# Mutating a minibinder against a bacterial cupin domain

The surface we are looking at is a patchwork of strands and loops, with exposed backbone, hydrophobic side chains and several positive charges. It belongs to a bacterial cupin type-2 domain-containing protein, and it is covered by a minibinder of 63 residues.

Here is the target: MRTTLIAIFLTMMMGTCMAQSKLAGTKRTDLQRHDLSAPGREAIQVRVDFDPGFASPRHTHPGEEIIYVLEGTLEYDVDGKAPVTLKAGEVLFIPAETVHAAKNVGTSNAVELATYVVEKGKPLITVVK

And here is the starting binder: SNFRLSNDESKPEQAERYIREREEELARLLAGPDAGSEAGRARIRELEEDLEMLAVMKAWLAP

Here is the predicted structure of the unmutated complex.
């Protein structure tokens, strides 16, 4: 009786935790960050993983973003341009302060290598509705 | 209904405030007579959409 109740409780707790993790749908891994020889600027590289169907919010950076798609299929919506769908090996340039979003439109994990060339001392990410 | 958030460490509480405000209003609407009206249901949907978006924004901003 007590062992059965403990097993049910643990199963419920694990199920709840996994559901919350799935709703997050993305993971960022910091790779490197260095000051540039250009005054006041830095380079930042991040690996961003997208679960199938995950869409980032609309957001901006205080400088340029260079994207290399490492895995899967990502659709990019960049304000002022038609949406583009990129596969592994394809690249995208996003101008400074340009609102954009990314969505995994595939059925497996998608990955971008994001390279930011940005102003030091400002937040890297600003999200907008 | 527009949101603007950044990963500026000087404002770590702003997203939580936006969420708390909407959760409180949602609870009031659901407990009251307005939950049965068209205007009340429309506001409930708007609050639920805002809360979902705020959760995604927090996830995107997380270190």
């Amino acid at each position: 009786m007590r062992t059965t109740l403990i097993a049910i409780f643990l199963t419920m707790m694990m199920g709840t935790c996994m559901a919350q993790s799935k709703l997050a749908g993305t993971k960022r891994t910091d790779l490197q960050r260095h000051d540039l020889s250009a005054p006041g600027r830095e380079a930042i590289q991040v690996r961003v993983d997208f679960d199938p169907g995950f869409a980032s919010p609309r957001h901006t950076h205080p400088g340029e973003e260079i994207i290399y798609v490492l895995e899967g299929t990502l659709e990019y919506d960049v304000d002022g341009k038609a949406p583009v769908t990129l596969k592994a090996g394809e690249v995208l340039f996003i101008p400074a302060e340009t609102v954009h979003a990314a969505k995994n439109v595939g059925t497996s994990n998608a990955v971008e290598l994001a390279t930011y060339v940005v102003e030091k001392g400002k937040p890297l990410i600003t999200v907008v509705k | 209904s527009n949101f603007r958030l950044s990963n500026d460490e000087s404002k770590p509480e702003q997203a939580e405030r936006y969420i708390r405000e909407r959760e409180e209003e949602l609870a009031r609407l659901l407990a009251g007579p307005d939950a049965g009206s068209e205007a009340g249901r429309a506001r409930i949907r708007e609050l639920e959409e805002d809360l979902e978006m705020l959760a995604v924004m927090k996830a995107w901003l997380a270190p």

Every structure here is predicted, and each verdict on binding is computed from the modelled interface rather than measured.

At the start, the binder's strand runs alongside the end of the target chain, pairing with V127 and K129. Its second helix lies across that same segment and reaches the target's F54, P57 and H59. Each new design adds a mutation to the best design so far and is compared with it.

## Design 1: D50Y

We begin with D50Y, which gives a poorer predicted binder. D50, on the binder's second helix, forms a salt bridge with the target's K129. Tyrosine is neutral and much bulkier, and with it the binder has no reliable placement. Losing the charge pair is a plausible cause.

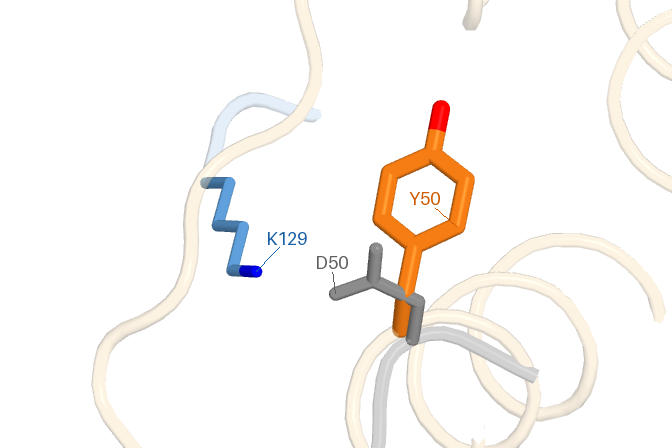
D50Y beside the target's K129, overlaid on the earlier pose, with the old side chain in gray, the new one in orange and the target in blue. Each close-up shows one of several predicted models, with close polar atoms joined by dashes; the text counts only contacts that most of the models share.

## Design 2: L5R

With L5R, predicted binding is weaker. L5 sits in the binder's strand, where it pairs backbone to backbone with the target's V127 and rests against its side chain. The variant's pose is uncertain, but a long, charged arginine is probably a poor neighbor for valine.

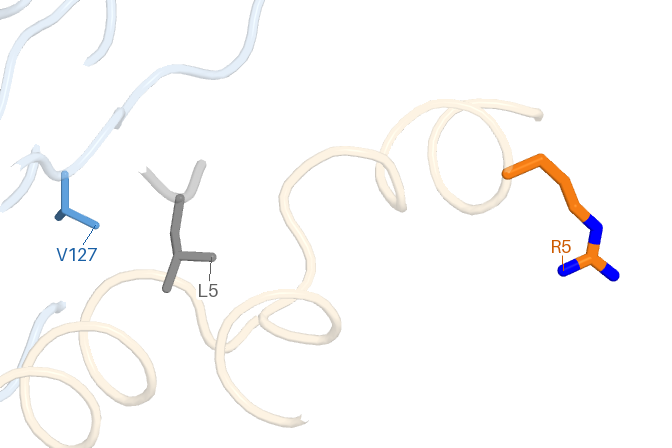
L5R and the target's V127, with the variant placed on the earlier pose.

## Design 3: D8T

D8T is expected to hurt. D8 lies in the loop after the binder's strand, against the target's P123. Threonine removes the charge and adds a branch near the backbone, and no dependable pose emerges. The proline contact alone does not explain why.

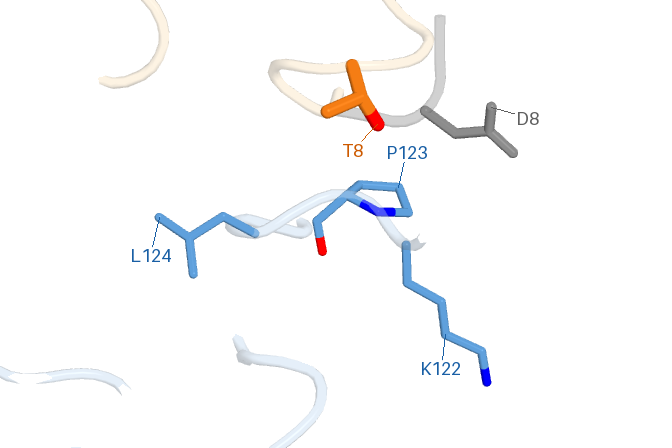
D8T with the target's K122, P123 and L124.

## Design 4: W60Q

W60Q is predicted to be damaging. Near the end of the second helix, W60 nestles among the target's T26, V48, F50, F54, S56, P57 and H59. With glutamine, the binder's position becomes unclear, presumably because a flexible, polar side chain cannot cover this patch as a broad ring system does.

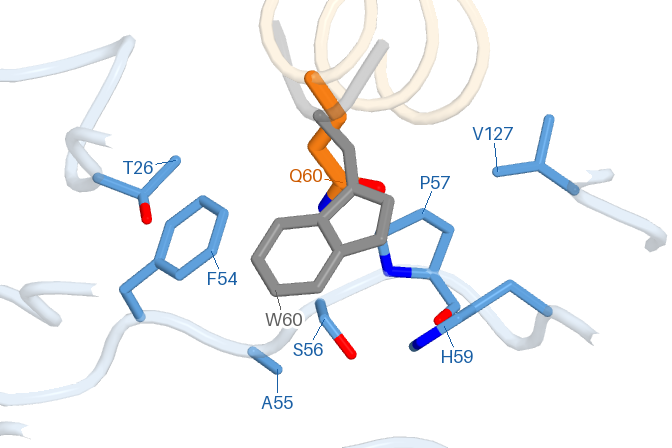
W60Q on the earlier pose, among target residues including T26, F54, P57 and H59.

## Design 5: L5M

The L5M variant is predicted to bind more weakly. Methionine keeps the binder's strand hydrophobic where leucine meets the target's V127, yet the complex cannot be modelled with confidence. Taken with arginine, this suggests that leucine's compact, branched shape matters here.

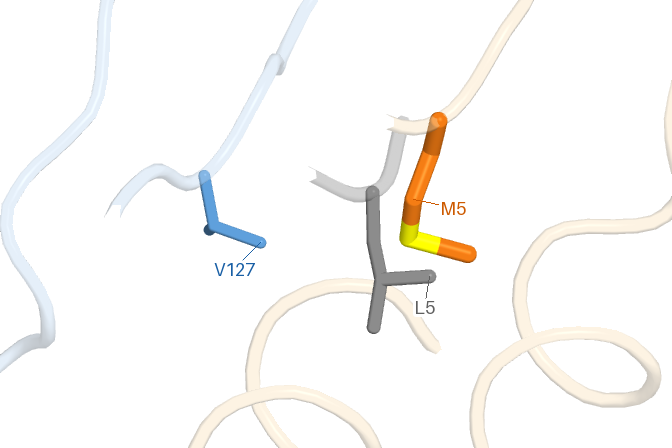
L5M next to the target's V127, superimposed on the earlier pose.

## Design 6: F3D

F3D makes a poorer predicted binder. F3, in the binder's strand, shares a backbone hydrogen bond with the target's K129 and lies against it. Aspartate could in principle pair with lysine, but no clear pose results. The ring's nonpolar surface may be worth more than an opposite charge.

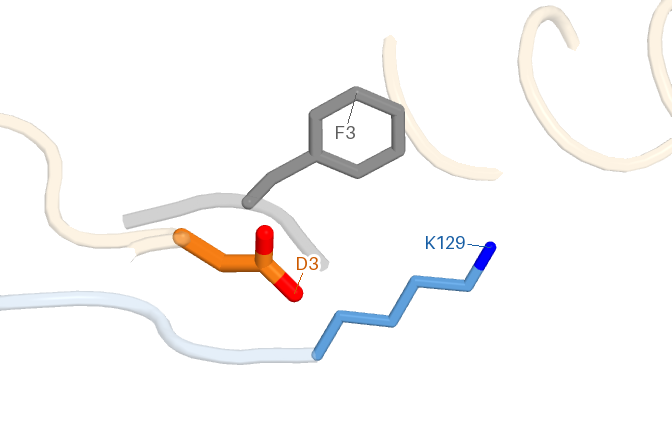
F3D and the target's K129, shown on the earlier pose.

## Design 7: W60H

Predicted binding is weaker with W60H. Histidine keeps an aromatic ring where tryptophan meets the target's F54, P57 and their neighbors, but it is smaller and more polar, and the binder's placement is left in doubt. Aromatic character alone seems insufficient.

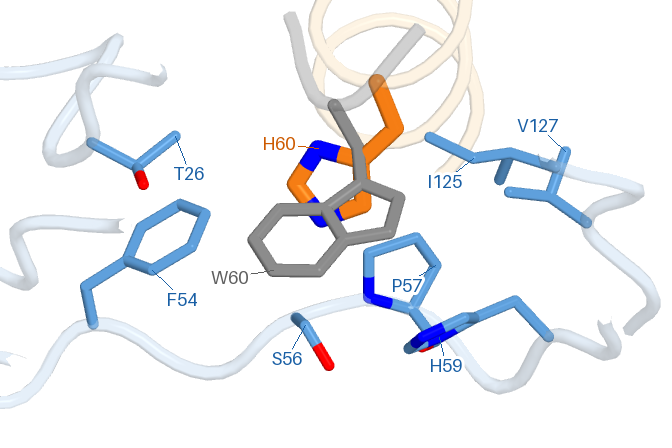
W60H overlaid on the earlier pose, with target residues including F54, P57, H59 and I125.

## Design 8: F3E

F3E is expected to hurt. Glutamate reaches farther than aspartate, but it too gives up the ring that lies against the target's K129, and it too yields no trustworthy pose. Extra reach apparently cannot make an acid substitute for phenylalanine.

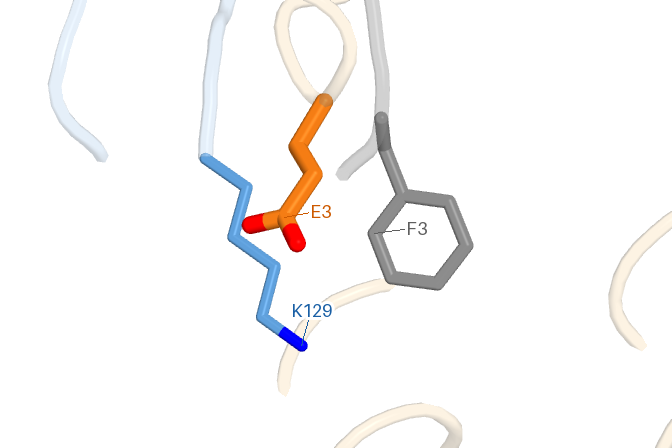
F3E beside the target's K129, placed on the earlier pose.

## Design 9: S6R

S6R is predicted to be damaging. S6, just past the binder's strand, touches the target's P123 and T126. Arginine may be too large here, or unwelcome near the target's lysines, but the pose is too uncertain to say. The starting binder remains the best design so far.

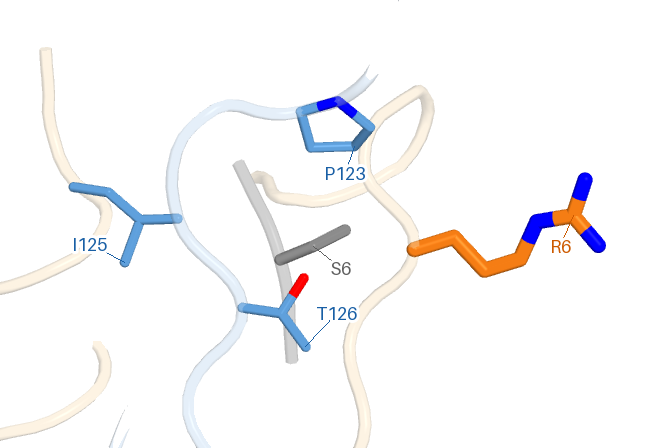
S6R on the earlier pose, with the target's P123, I125 and T126.

## Design 10: K11Y

With K11Y, predicted binding is far stronger. K11, on the binder's first helix, has no lasting contact with the target, whereas tyrosine settles against the target's I125. An aromatic ring is a natural partner for that hydrophobic side chain.

The pose also shifts. The backbone bond to the target's V127 passes from the binder's L5 to F3, while the binder's N2 now meets T126 and its R4 meets P123. In exchange, the binder's S6 leaves P123, and its N7 loses a hydrogen bond to the L124 backbone. The gain may reflect both the tyrosine contact and the realigned strand. We carry K11Y forward.

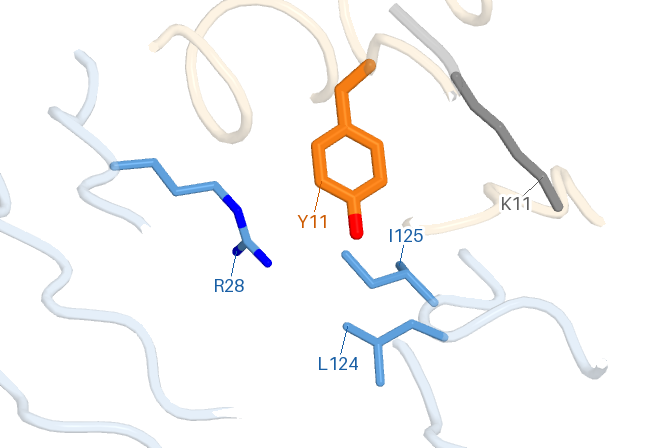
K11Y with the target's R28, L124 and I125, the old binder superimposed on the new pose.

## Design 11: W60F

W60F gives a poorer predicted binder. Phenylalanine preserves the backbone hydrogen bond to the target's T26 and the packing against F54, S56, P57 and H59, but it loses I125. Tryptophan's larger ring system seems necessary to span the whole patch, and W60 stays.

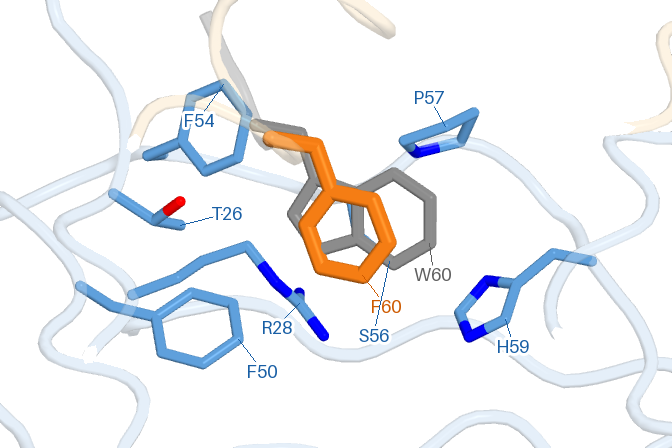
W60F among the target's T26, R28, F50, F54, S56, P57 and H59.

## Design 12: F3T

The F3T variant is predicted to bind far more weakly. In the best design so far, F3 pairs with the backbone of the target's V127 and leans on K129. With threonine, the binder adopts another pose, and this residue only grazes the target's G121. Threonine generally suits strands, so the missing ring is the likelier cause.

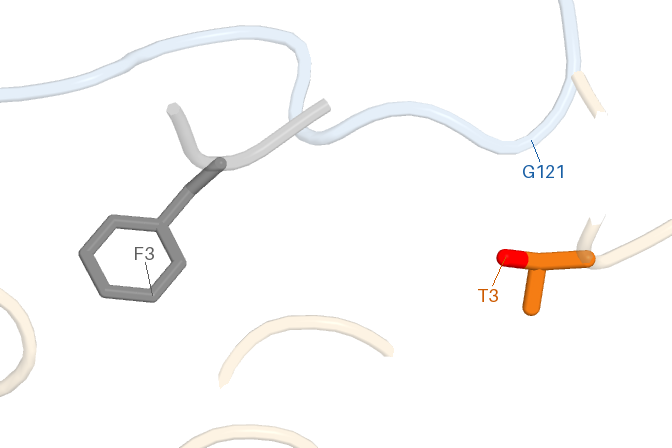
F3T and the target's G121, with the old binder placed on the new pose.

## Design 13: V56A

V56A is expected to hurt a great deal. V56, on the second helix, presses against the target's F54 and P57, which alanine scarcely reaches. Elsewhere, the binder's A59 gains a backbone hydrogen bond to the target's T26, while the target's K129 loses both its bond from the binder's S1 and its closeness to the binder's like-charged R22. The lost hydrophobic packing probably outweighs any compensation, and we keep valine.

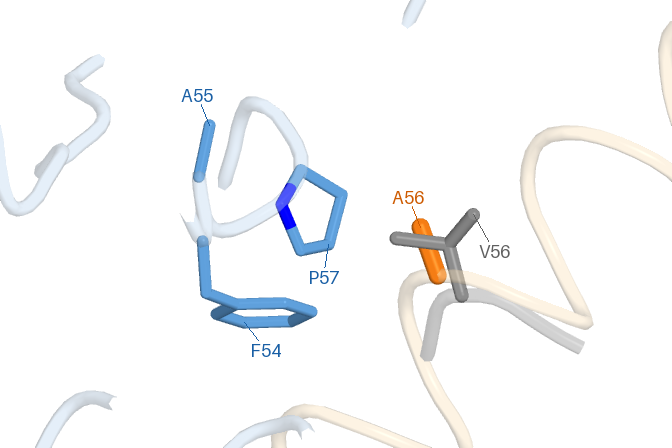
V56A facing the target's F54, A55 and P57.

## Design 14: D50H

Predicted binding is much weaker with D50H. The binder's D50 still forms its salt bridge with the target's K129 in the shifted pose, and histidine leaves the complex without a convincing arrangement. Like tyrosine, it removes the negative charge and adds a ring, so either change could be responsible.

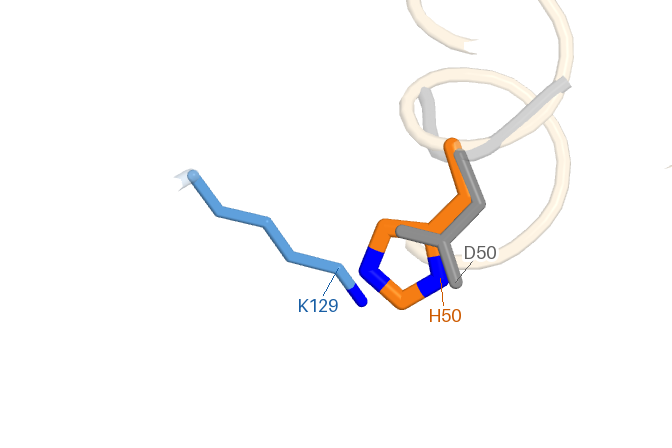
D50H and the target's K129, overlaid on the earlier pose.

## Design 15: A62R

A62R is predicted to be advantageous. In the binder's closing loop, alanine offers only a backbone hydrogen bond with the target's R28. Arginine keeps that bond, lies along the target's G25 and T26, hydrogen bonds to the T26 backbone and forms a salt bridge with the target's D51. Its length and charge appear to extend the edge of the interface. A62R joins K11Y in the best design so far.

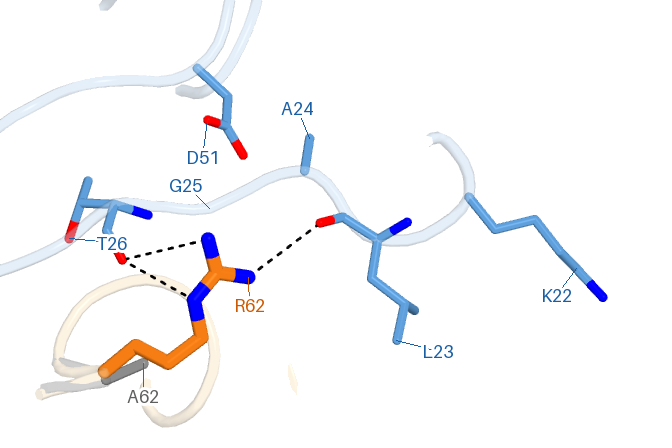
A62R with the target's K22, L23, A24, G25, T26 and D51.

## Design 16: A15V

The A15V variant is a better predicted binder. Neither alanine nor valine at this position in the first helix makes a persistent contact with the target. Elsewhere, the binder's W60 gains packing against the target's T26, and its R62 loses the backbone bond with R28. These contacts do not clearly explain the gain, though valine might adjust the binder's internal packing. We carry A15V forward.

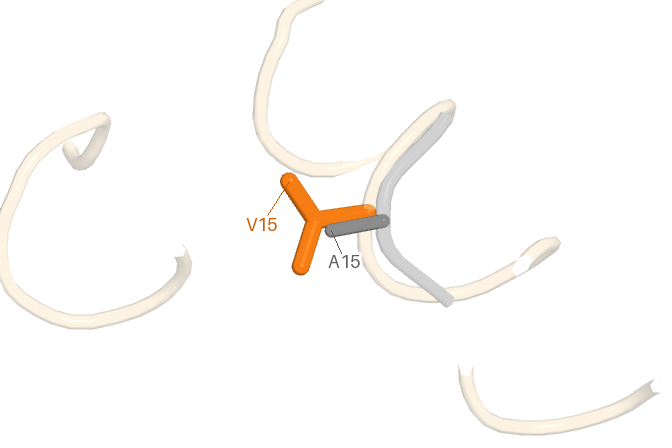
A15V, with no target residue near enough to be drawn.

## Design 17: W60F

W60F, now made alongside A62R and A15V, is predicted to be highly damaging. Phenylalanine again loses the target's I125 while keeping tryptophan's other contacts. This time the start of the binder loosens too: S1 and F3 lose contacts with the target's K129, and N2 leaves V127. New contacts, from the binder's N7 to the K122 backbone and from its A59 to F54, apparently do not compensate. W60 stays.

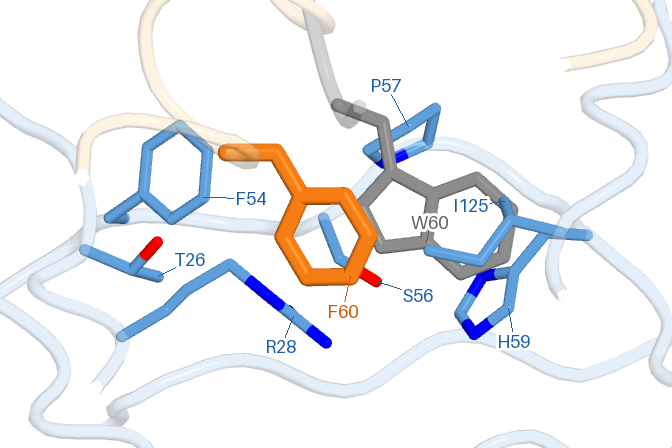
W60F surrounded by the target's T26, R28, F54, S56, P57, H59 and I125.

## The mutations together

The best design overall is design 16, which combines K11Y, A15V and A62R. It is predicted to bind far more tightly than the starting binder, and its interface is modelled with confidence.

Here is its sequence: SNFRLSNDESYPEQVERYIREREEELARLLAGPDAGSEAGRARIRELEEDLEMLAVMKAWLRP

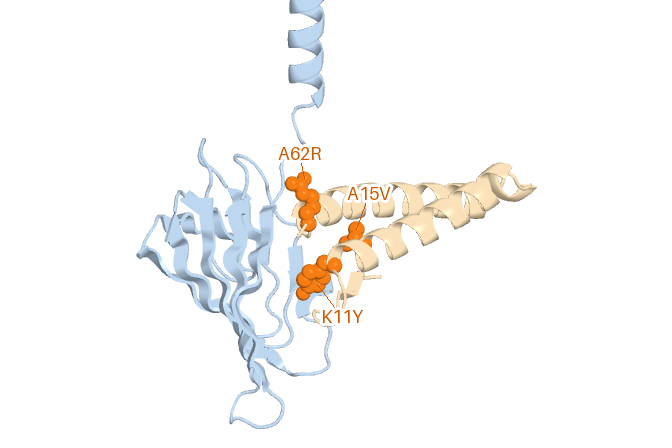
The whole final complex, with the target in pale blue, the binder in pale orange and the side chains from K11Y, A15V and A62R as orange spheres.

So what does this target want from a binder? The predictions favor a strand that pairs with the target's backbone at L124, I125 and V127, with phenylalanine at binder position 3 and leucine at 5. Beside that strand, they favor tyrosine at 11 against the target's I125, the largest single predicted gain.

On the binder's second helix, they favor aspartate at 50 for the target's K129, valine's hydrophobic bulk at 56 for F54 and P57, and tryptophan at 60 to reach from that patch to I125. Valine at 15 is expected to help, perhaps indirectly. Arginine at 62 is also favored, though its contacts are less secure: in the final model, what stands out is only its proximity to the target's like-charged K22.

The predictions argue against acids or threonine at binder position 3, arginine or methionine at 5, rings in place of the acid at 50, and smaller side chains at 56 or 60. In the loop after the strand, they prefer serine to arginine at 6, and aspartate to threonine at 8, where the final model shows a salt bridge with the target's R33.